# Shaping an antibody against an archaeal nucleotidyltransferase domain

The target, a nucleotidyltransferase domain-containing protein from the TACK group: MMEILDEIRKIAMKRKEILAAGLFGSLARGNYNERSDIDVFVITERELSLEEQDKLYHEFSGLIERFKRDVTVLVYDIEGLKKVPSWQTLNLIRDAIFAYDRGGIKEVFREILRKAEERGIVYDEKDGVFKLRRPGRVVFSL

The starting antibody Fv: VH: EVQLVESGGGLVKPGGSLKLSCAASGFAIRNQNMSWVRQTPEKRLELVAHIEVIGNPTYYPDTVKGRFTISRDNAKNTLYLQMSSLKSEDTAMYYCTRVFLNDNAIYYWGQGTTLTVSS VL: DIVMTQSHKFMSTSVGDRVSITCKASQDVGDWLAWYQQRPGQSPKLLIYSASKRYTGVPDRFTGSGSGTDFTFTISSVQAEDLAVYYCQQTYDQPSTFGGGTKLEIK

Predicted starting complex, target first:
């Protein structure tokens, strides 16, 4: 865990457009196995082009060889993140362990979770996911 | 260079089945929300399947629910659309698409592959 | 389903003119709306998302406005290459849905 976070931090620090980066998914929750992916989130100061996003993934691909796990890299710009587009975004935010944060993104994540709770969106500890108290989709903004 | 290349389209009889493929290059589909969107001969656009990265949830409109299945193979970097019980109204150009993680907008469209369902 | 309506299938304009294309949602979709351009023989491409944000590389003459149920896409000074069909899409809910399209012809 700590070695993976250190490597994510080193990669993220090299790019001024990166405000924060860290882990989500099973590694962040602590319920992983030997086949579990390294799930990386990256928060950028602005929307990246297709080419810029793909270069960023390439820079994190070194984690595959070093840790012998497949790597998923999800890139969100800060403005898009604040619109909170989906259930998976809330689950990512809930599970997140930060390797690097220079943009106050931890506070943004906390605010998103607080607003979700105000809207009646409840985390189900048994299933490890957010659920609505009643059926519906999650679409809100900070 | 980023590319999405659809294949597997063709002529099928009503009630038939067909599987479309979308080969991605220049990026890894494991990092992307992806959709299939069709364009009818009347030039109407309809999203027919959507798959998201986290947890692989899938979404379908009622017009195709139960008949179409979206899936992906991250190792092959390929998105699929399995179609069954095909009807004449399924005749369309089918596009493989990249969707934002933080929006349901589509920021990249493939070239398309044509399906014709005819007696 | 959220129904997206573009009331004009067809619009005629001249190079240099300002043109506006409208889109109406059957329910409040906030600012979760995108606009696409499809030139003849090409795949659609994204111009506007979040109702008013230009996608990377999209020229300044393309703008979007509106929220809730009523949306407008504007070309401030039409160019010859703007001959295309323009579609709106609600991006509020999945499965997302598209308007019927507005074909812009250049005189």
């Amino acid at each position: 865990m700590m070695e993976i976070l250190d490597e994510i931090r080193k990669i993220a620090m090299k790019r001024k457009e990166i405000l924060a980066a860290g882990l989500f998914g099973s590694l962040a929750r602590g319920n992983y196995n030997e086949r579990s992916d390294i799930d990386v989130f990256v928060i950028t100061e602005r929307e990246l082009s297709l080419e810029e996003q793909d270069k960023l993934y390439h820079e994190f691909s070194g984690l595959i060889e070093r840790f012998k796990r497949d790597v998923t890299v999800l890139v969100y710009d800060i403005e898009g993140l604040k619109k909170v587009p989906s259930w998976q975004t809330l689950n990512l935010i809930r599970d997140a362990i930060f390797a690097y944060d220079r943009g106050g993104i931890k506070e943004v994540f906390r605010e998103i979770l607080r607003k979700a709770e105000e809207r009646g969106i409840v985390y189900d500890e048994k299933d490890g996911v957010f659920k609505l108290r009643r059926p519906g989709r999650v679409v809100f903004s900070l | 260079e980023v590319q999405l290349v659809e294949s597997g389209g063709g002529l099928v009889k009503p009630g038939g089945s067909l599987k479309l493929s979308c080969a991605a290059s220049g990026f890894a589909i494991r990092n992307q929300n992806m959709s299939w969107v069709r364009q009818t001969p009347e030039k109407r656009l309809e999203l027919v399947a959507h798959i998201e990265v986290i947890g692989n949830p899938t979404y379908y409109p009622d017009t195709v629910k139960g008949r179409f299945t979206i899936s992906r193979d991250n190792a092959k970097n390929t998105l699929y659309l399995q179609m069954s019980s095909l009807k004449s109204e399924d005749t369309a150009m089918y596009y493989c698409t990249r969707v934002f993680l933080n929006d349901n907008a589509i920021y990249y469209w493939g070239q398309g592959t044509t399906l014709t369902v005819s007696s | 389903d959220i129904v997206m309506t573009q009331s004009h299938k067809f619009m005629s304009t001249s190079v240099g003119d300002r043109v506006s294309i409208t889109c109406k949602a059957s329910q409040d979709v906030g600012d979760w709306l995108a606009w696409y351009q499809q030139r003849p023989g090409q795949s659609p491409k994204l111009l506007i998302y979040s109702a008013s944000k230009r996608y990377t590389g999209v020229p300044d003459r393309f703008t979007g406005s509106g929220s809730g149920t009523d949306f407008t896409f504007t070309i401030s000074s039409v160019q010859a290459e703007d001959l295309a069909v323009y579609y709106c899409q609600q991006t509020y809910d999945q499965p997302s849905t598209f308007g019927g399209g507005t074909k812009l012809e250049i005189k």

Numbering is sequential along each chain. Binder residues carry VH or VL; all others are the target's.

The site centres on a largely hydrophobic strand, Val71 to Asp77, with helices supplying Leu50, Tyr57, Lys83 and Gln88. Asp37, Glu47, Asp54 and Asp70 add negative charge.

Each trial modifies the template, the best design so far. All structures and binding changes here are computed, not measured.

## The strand and its surroundings

Is binding preserved with VH V53A/Y107F and VL D31P/S50K?

Prediction: No, it is greatly reduced. The variant cannot be placed reliably. In the template, VH Val53 rests on Leu74, while VL Asp31 and VL Ser50 engage Lys83. Removing an acid and adding a lysine there may cause repulsion.

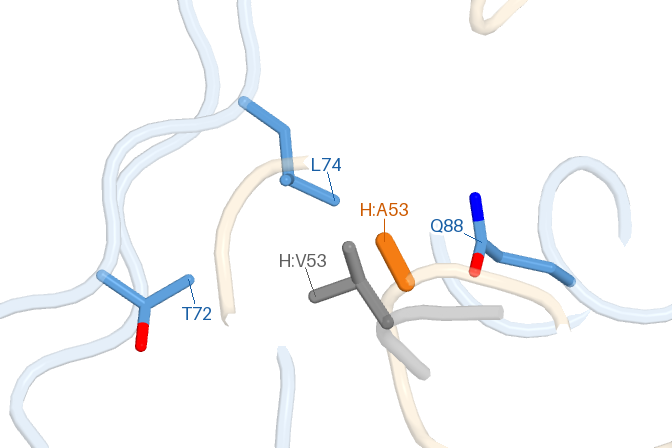
VH V53A near Thr72, Leu74 and Gln88, with the old side chain gray, the new orange and target residues blue. Only one of the repeated predictions is pictured each time, with dashes for its possible hydrogen bonds; the text follows the consensus of the predictions, so the two can differ.

How would affinity compare with VH A28Y/R30N and VL W32Q?

Prediction: Far lower. No dependable complex emerges. Asparagine cannot reproduce VH Arg30's salt bridges to Asp37 and Asp70, though altered packing on Tyr57 or Lys83 could also contribute.

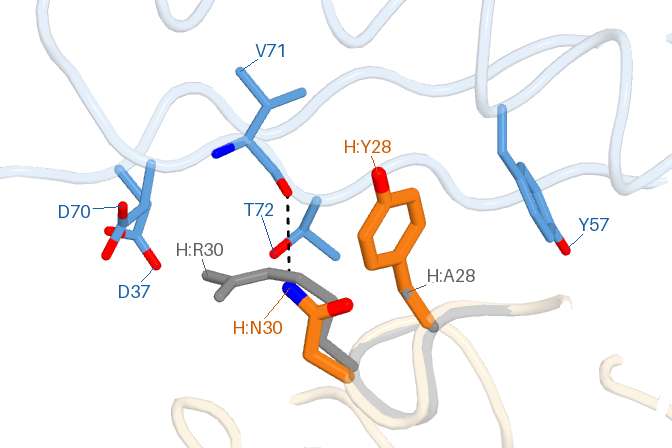
VH A28Y/R30N near Asp37, Tyr57 and Asp70.

In which direction do VH G26K/I54N/L101F and VL D93W push binding?

Prediction: Sharply downward. VH Ile54 nestles among Phe24, Leu74, Gln88 and Leu92, a mostly hydrophobic patch that polar asparagine only grazes. VL Trp93 also forfeits a salt bridge to Arg137. Both losses plausibly matter.

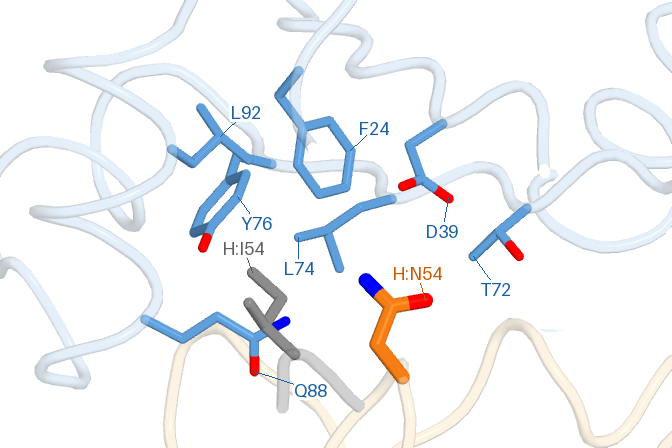
VH I54N near Phe24, Leu74, Gln88 and Leu92.

Following VH N31V, how does the binder compare with the template?

Prediction: It binds far worse. VH Asn31 lies against Tyr57 and hydrogen-bonds to the Val73 backbone. The variant's placement is uncertain, but valine's side chain cannot form that bond, suggesting the strand needs a polar partner here.

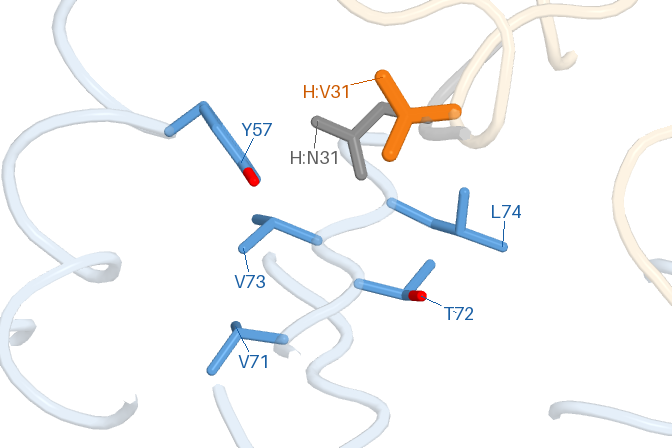
VH N31V near Tyr57 and Val73.

Does VH E52D bind more tightly?

Prediction: No, about as tightly, so the template stays. The shorter acid scarcely reaches Gln88, where glutamate packed. Elsewhere, VH Ile54 loses some packing and VH Asn104 gains a hydrogen bond to the Pro85 backbone, perhaps compensating.

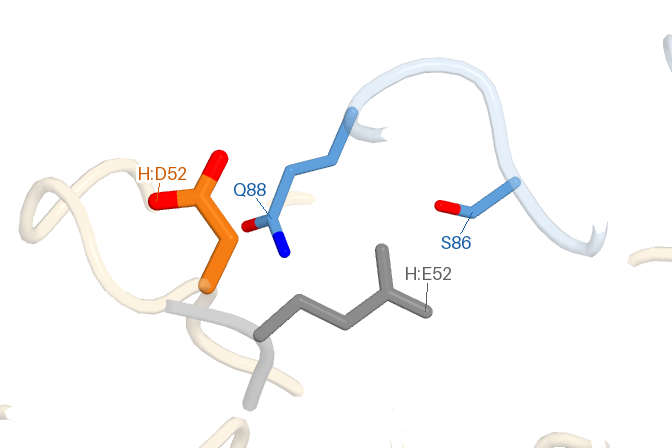
VH E52D near Ser86 and Gln88.

What do VH E52Y and VL Y49W/K53M/Y92V do to affinity?

Prediction: They lower it greatly. Without a trustworthy structure, the cause is unclear. Candidates include crowding at Gln88, losing VL Tyr49's hydrogen bond to Glu47, and thinner packing on Val139.

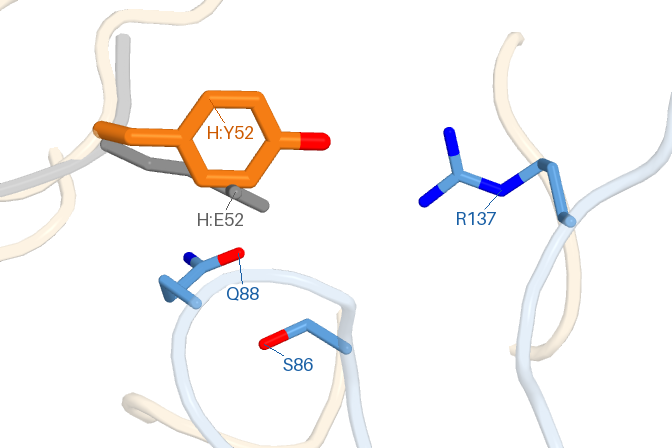
VH E52Y, laid onto the template's pose, near Ser86, Gln88 and Arg137.

Does binding survive VH R30D/N31F/Y108R and VL S50A?

Prediction: It is much reduced. The new contacts are uncertain, but in the template's arrangement VH Asp30 would face the like charges of Asp37 and Asp70, and VH Phe31's side chain could not hydrogen-bond to Val73.

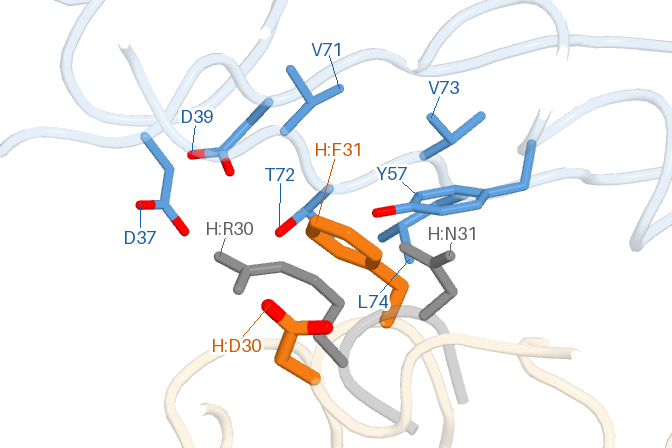
VH R30D/N31F, laid onto the template's pose, near Asp37, Tyr57 and Val73.

## CDR-H3 and the light chain

How would a version with VH G26S/A28V/L101I/Y107F compare?

Prediction: Lower affinity. The new side chains keep their predecessors' partners, including Leu74 and Tyr76 for VH Ile101. VH Tyr108 slips off Leu50, but the contacts otherwise explain little.

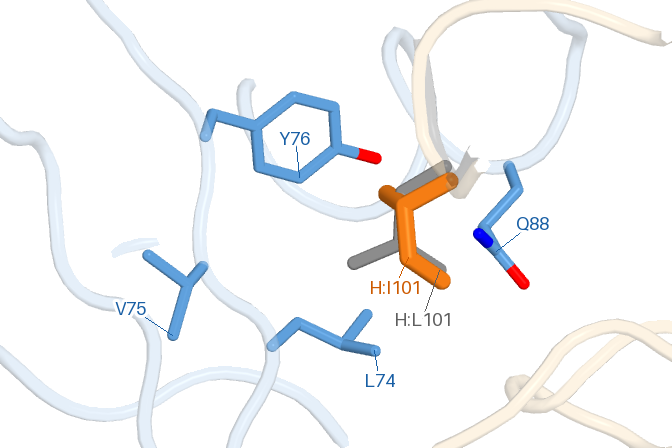
VH L101I near Leu74 and Tyr76.

Which way do VH F100R/L101V and VL W32R move binding?

Prediction: Upward, making this the new template. VH Phe100 only brushed Glu47, whereas arginine forms a salt bridge with it. That may outweigh lost packing, as VH Val101 retains only Tyr76 and VL Arg32 only Lys83, but no substitution is tested alone.

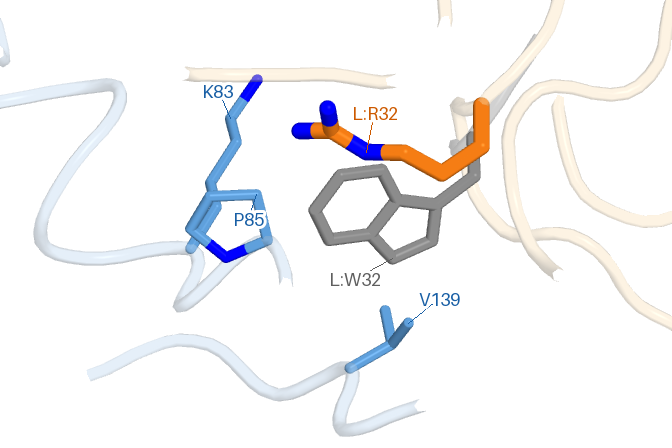
VL W32R near Lys83, Pro85 and Val139.

After VH V53Y and VL R32Q/Y55E, how does the binder fare?

Prediction: Far worse. It settles into no convincing position. Tyrosine may be too large where VH Val53 meets Leu74. Alanine there also accompanied a steep drop, hinting at a size preference, though both came with other substitutions.

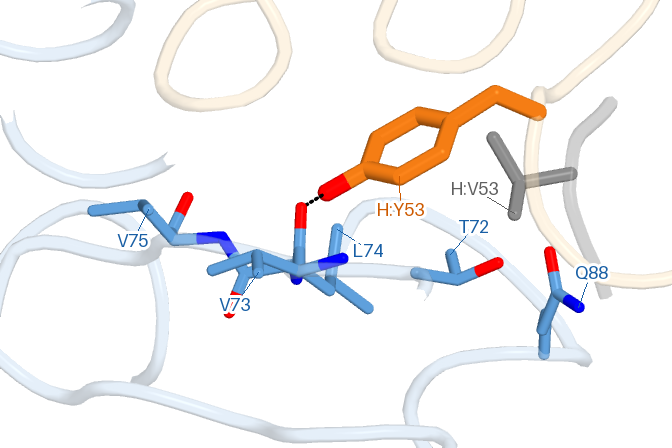
VH V53Y near Thr72, Leu74 and Gln88.

Do VH F27I/Y59I/D103Y and VL R32G tighten binding?

Prediction: No, it holds about steady, and the template stays. VH Tyr103 replaces an acid uncomfortably near Glu47, packs against Glu47, Asp77 and Gly80, and hydrogen-bonds to Asp77. VL Gly32, however, gives up Lys83. The effects may cancel.

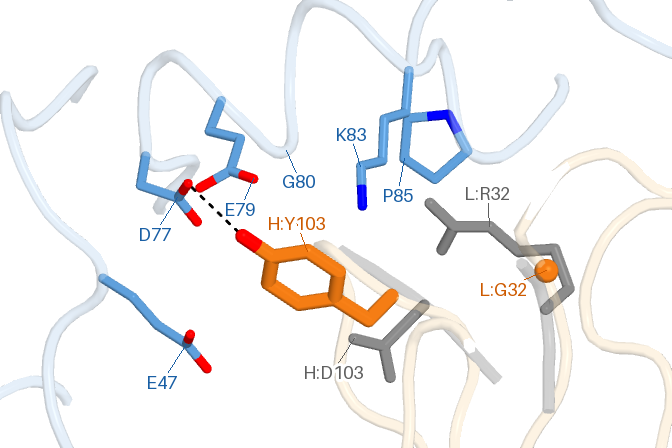
VH D103Y and VL R32G near Glu47, Asp77, Gly80 and Lys83.

What happens to affinity with VH N31H/V101F and VL Y92D?

Prediction: It falls. VH His31 keeps the Val73 backbone bond, VH Phe101 adds Leu74 and Gln88 contacts, and VL Asp92 trades packing on Arg137 for a salt bridge. These contacts do not explain the decline.

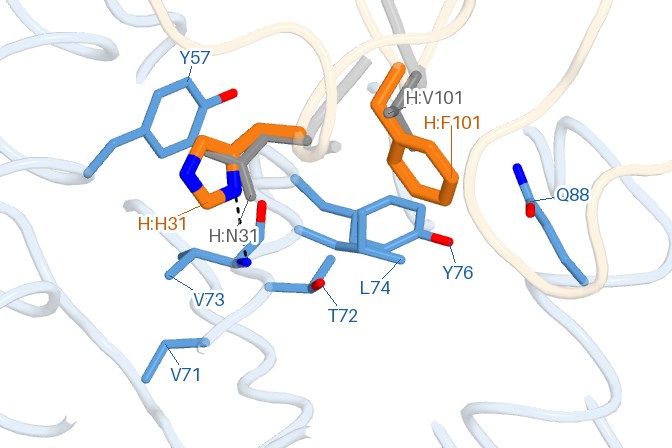
VH N31H/V101F near Tyr57, Val73, Leu74 and Tyr76.

Is binding preserved with VL D28R?

Prediction: Preserved and improved, so this becomes the template. The aspartate had no stable contact, and arginine merely skims Val139. VH Asn104 gains a hydrogen bond to the Pro85 backbone, but that also appeared with VH E52D, without net benefit. Longer-range electrostatics may contribute.

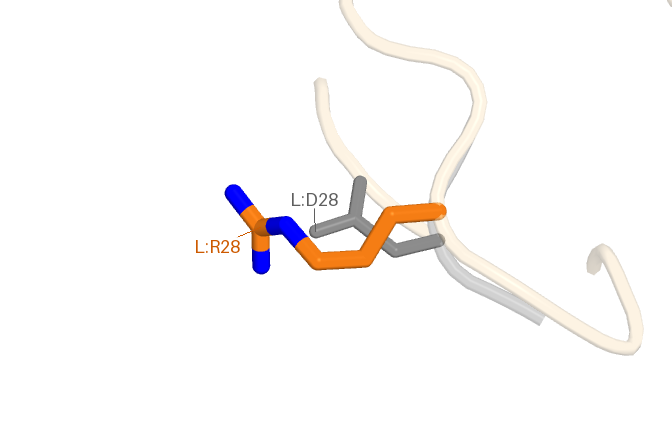
VL D28R, with no target residue close enough to draw.

## The helices bearing Leu50 and Gln88

How would affinity compare with VH I54H/R100L/Y108V?

Prediction: Lower than the template's. VH His54 leaves the Leu74 and Leu92 patch for Asp37 and Asp39, VH Leu100 loses the Glu47 salt bridge, and VH Val108 hardly reaches Leu50. Any of these could cost binding.

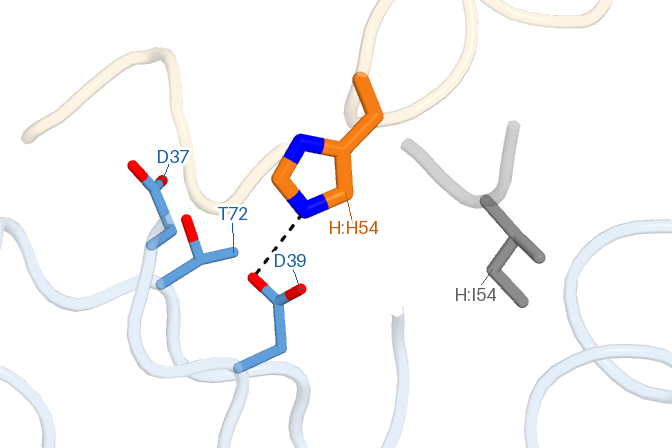
VH I54H near Asp37, Asp39 and Thr72, with the old binder laid onto the new pose.

In which direction does VH P57T/R98K/Y107E/Y108W push binding?

Prediction: Upward, and all four are kept. VH Thr57 adds a hydrogen bond to Gln88, where proline only packed. VH Lys98 lacks arginine's salt bridge to Asp54. VH Glu107 and VH Trp108 largely release Leu50, while VH Val2 and VH Phe27 take it up. The new bond and repacking may together outweigh the losses.

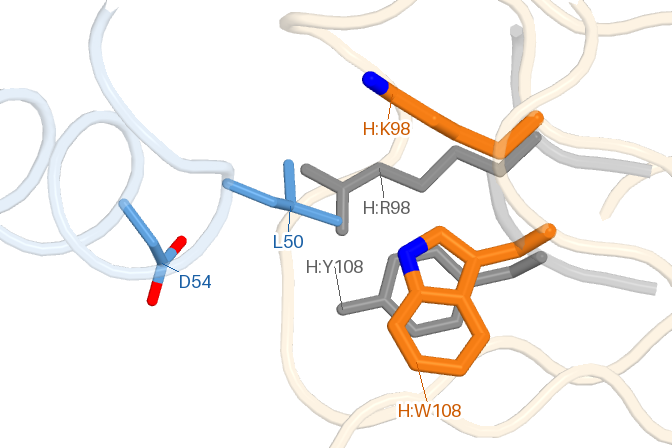
VH R98K/Y108W near Leu50 and Asp54.

## The whole interface

The best design, predicted to bind far better than the start, carries VH P57T/R98K/F100R/L101V/Y107E/Y108W and VL D28R/W32R.

Its sequence: VH: EVQLVESGGGLVKPGGSLKLSCAASGFAIRNQNMSWVRQTPEKRLELVAHIEVIGNTTYYPDTVKGRFTISRDNAKNTLYLQMSSLKSEDTAMYYCTKVRVNDNAIEWWGQGTTLTVSS VL: DIVMTQSHKFMSTSVGDRVSITCKASQRVGDRLAWYQQRPGQSPKLLIYSASKRYTGVPDRFTGSGSGTDFTFTISSVQAEDLAVYYCQQTYDQPSTFGGGTKLEIK

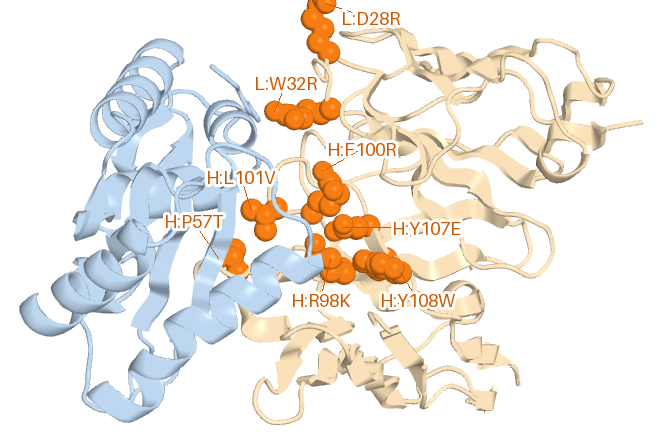
The final complex, with the target pale blue, the binder pale orange and changed side chains as orange spheres.

Along the strand, the predictions favor polar anchors beside aliphatic packing: VH Arg30 by Asp37 and Asp70, VH Asn31 bonded to the Val73 backbone, and VH Val53, VH Ile54 and VH Val101 around Leu74. Further out, they favor a positive VH Arg100 facing Glu47, a hydrogen-bonding VH Thr57 at Gln88, hydrophobic cover for Leu50, and arginine over aspartate at VL position 28. The acidic VL Asp31 remains paired with Lys83.

They disfavor nonpolar residues at VH position 31, losing VH Arg30, polar residues at VH position 54, resizing VH Val53, and phenylalanine at VH position 101. Of these preferences, only those at VH position 31 and VL position 28 rest on single substitutions; the rest are inferred from combinations and modelled contacts.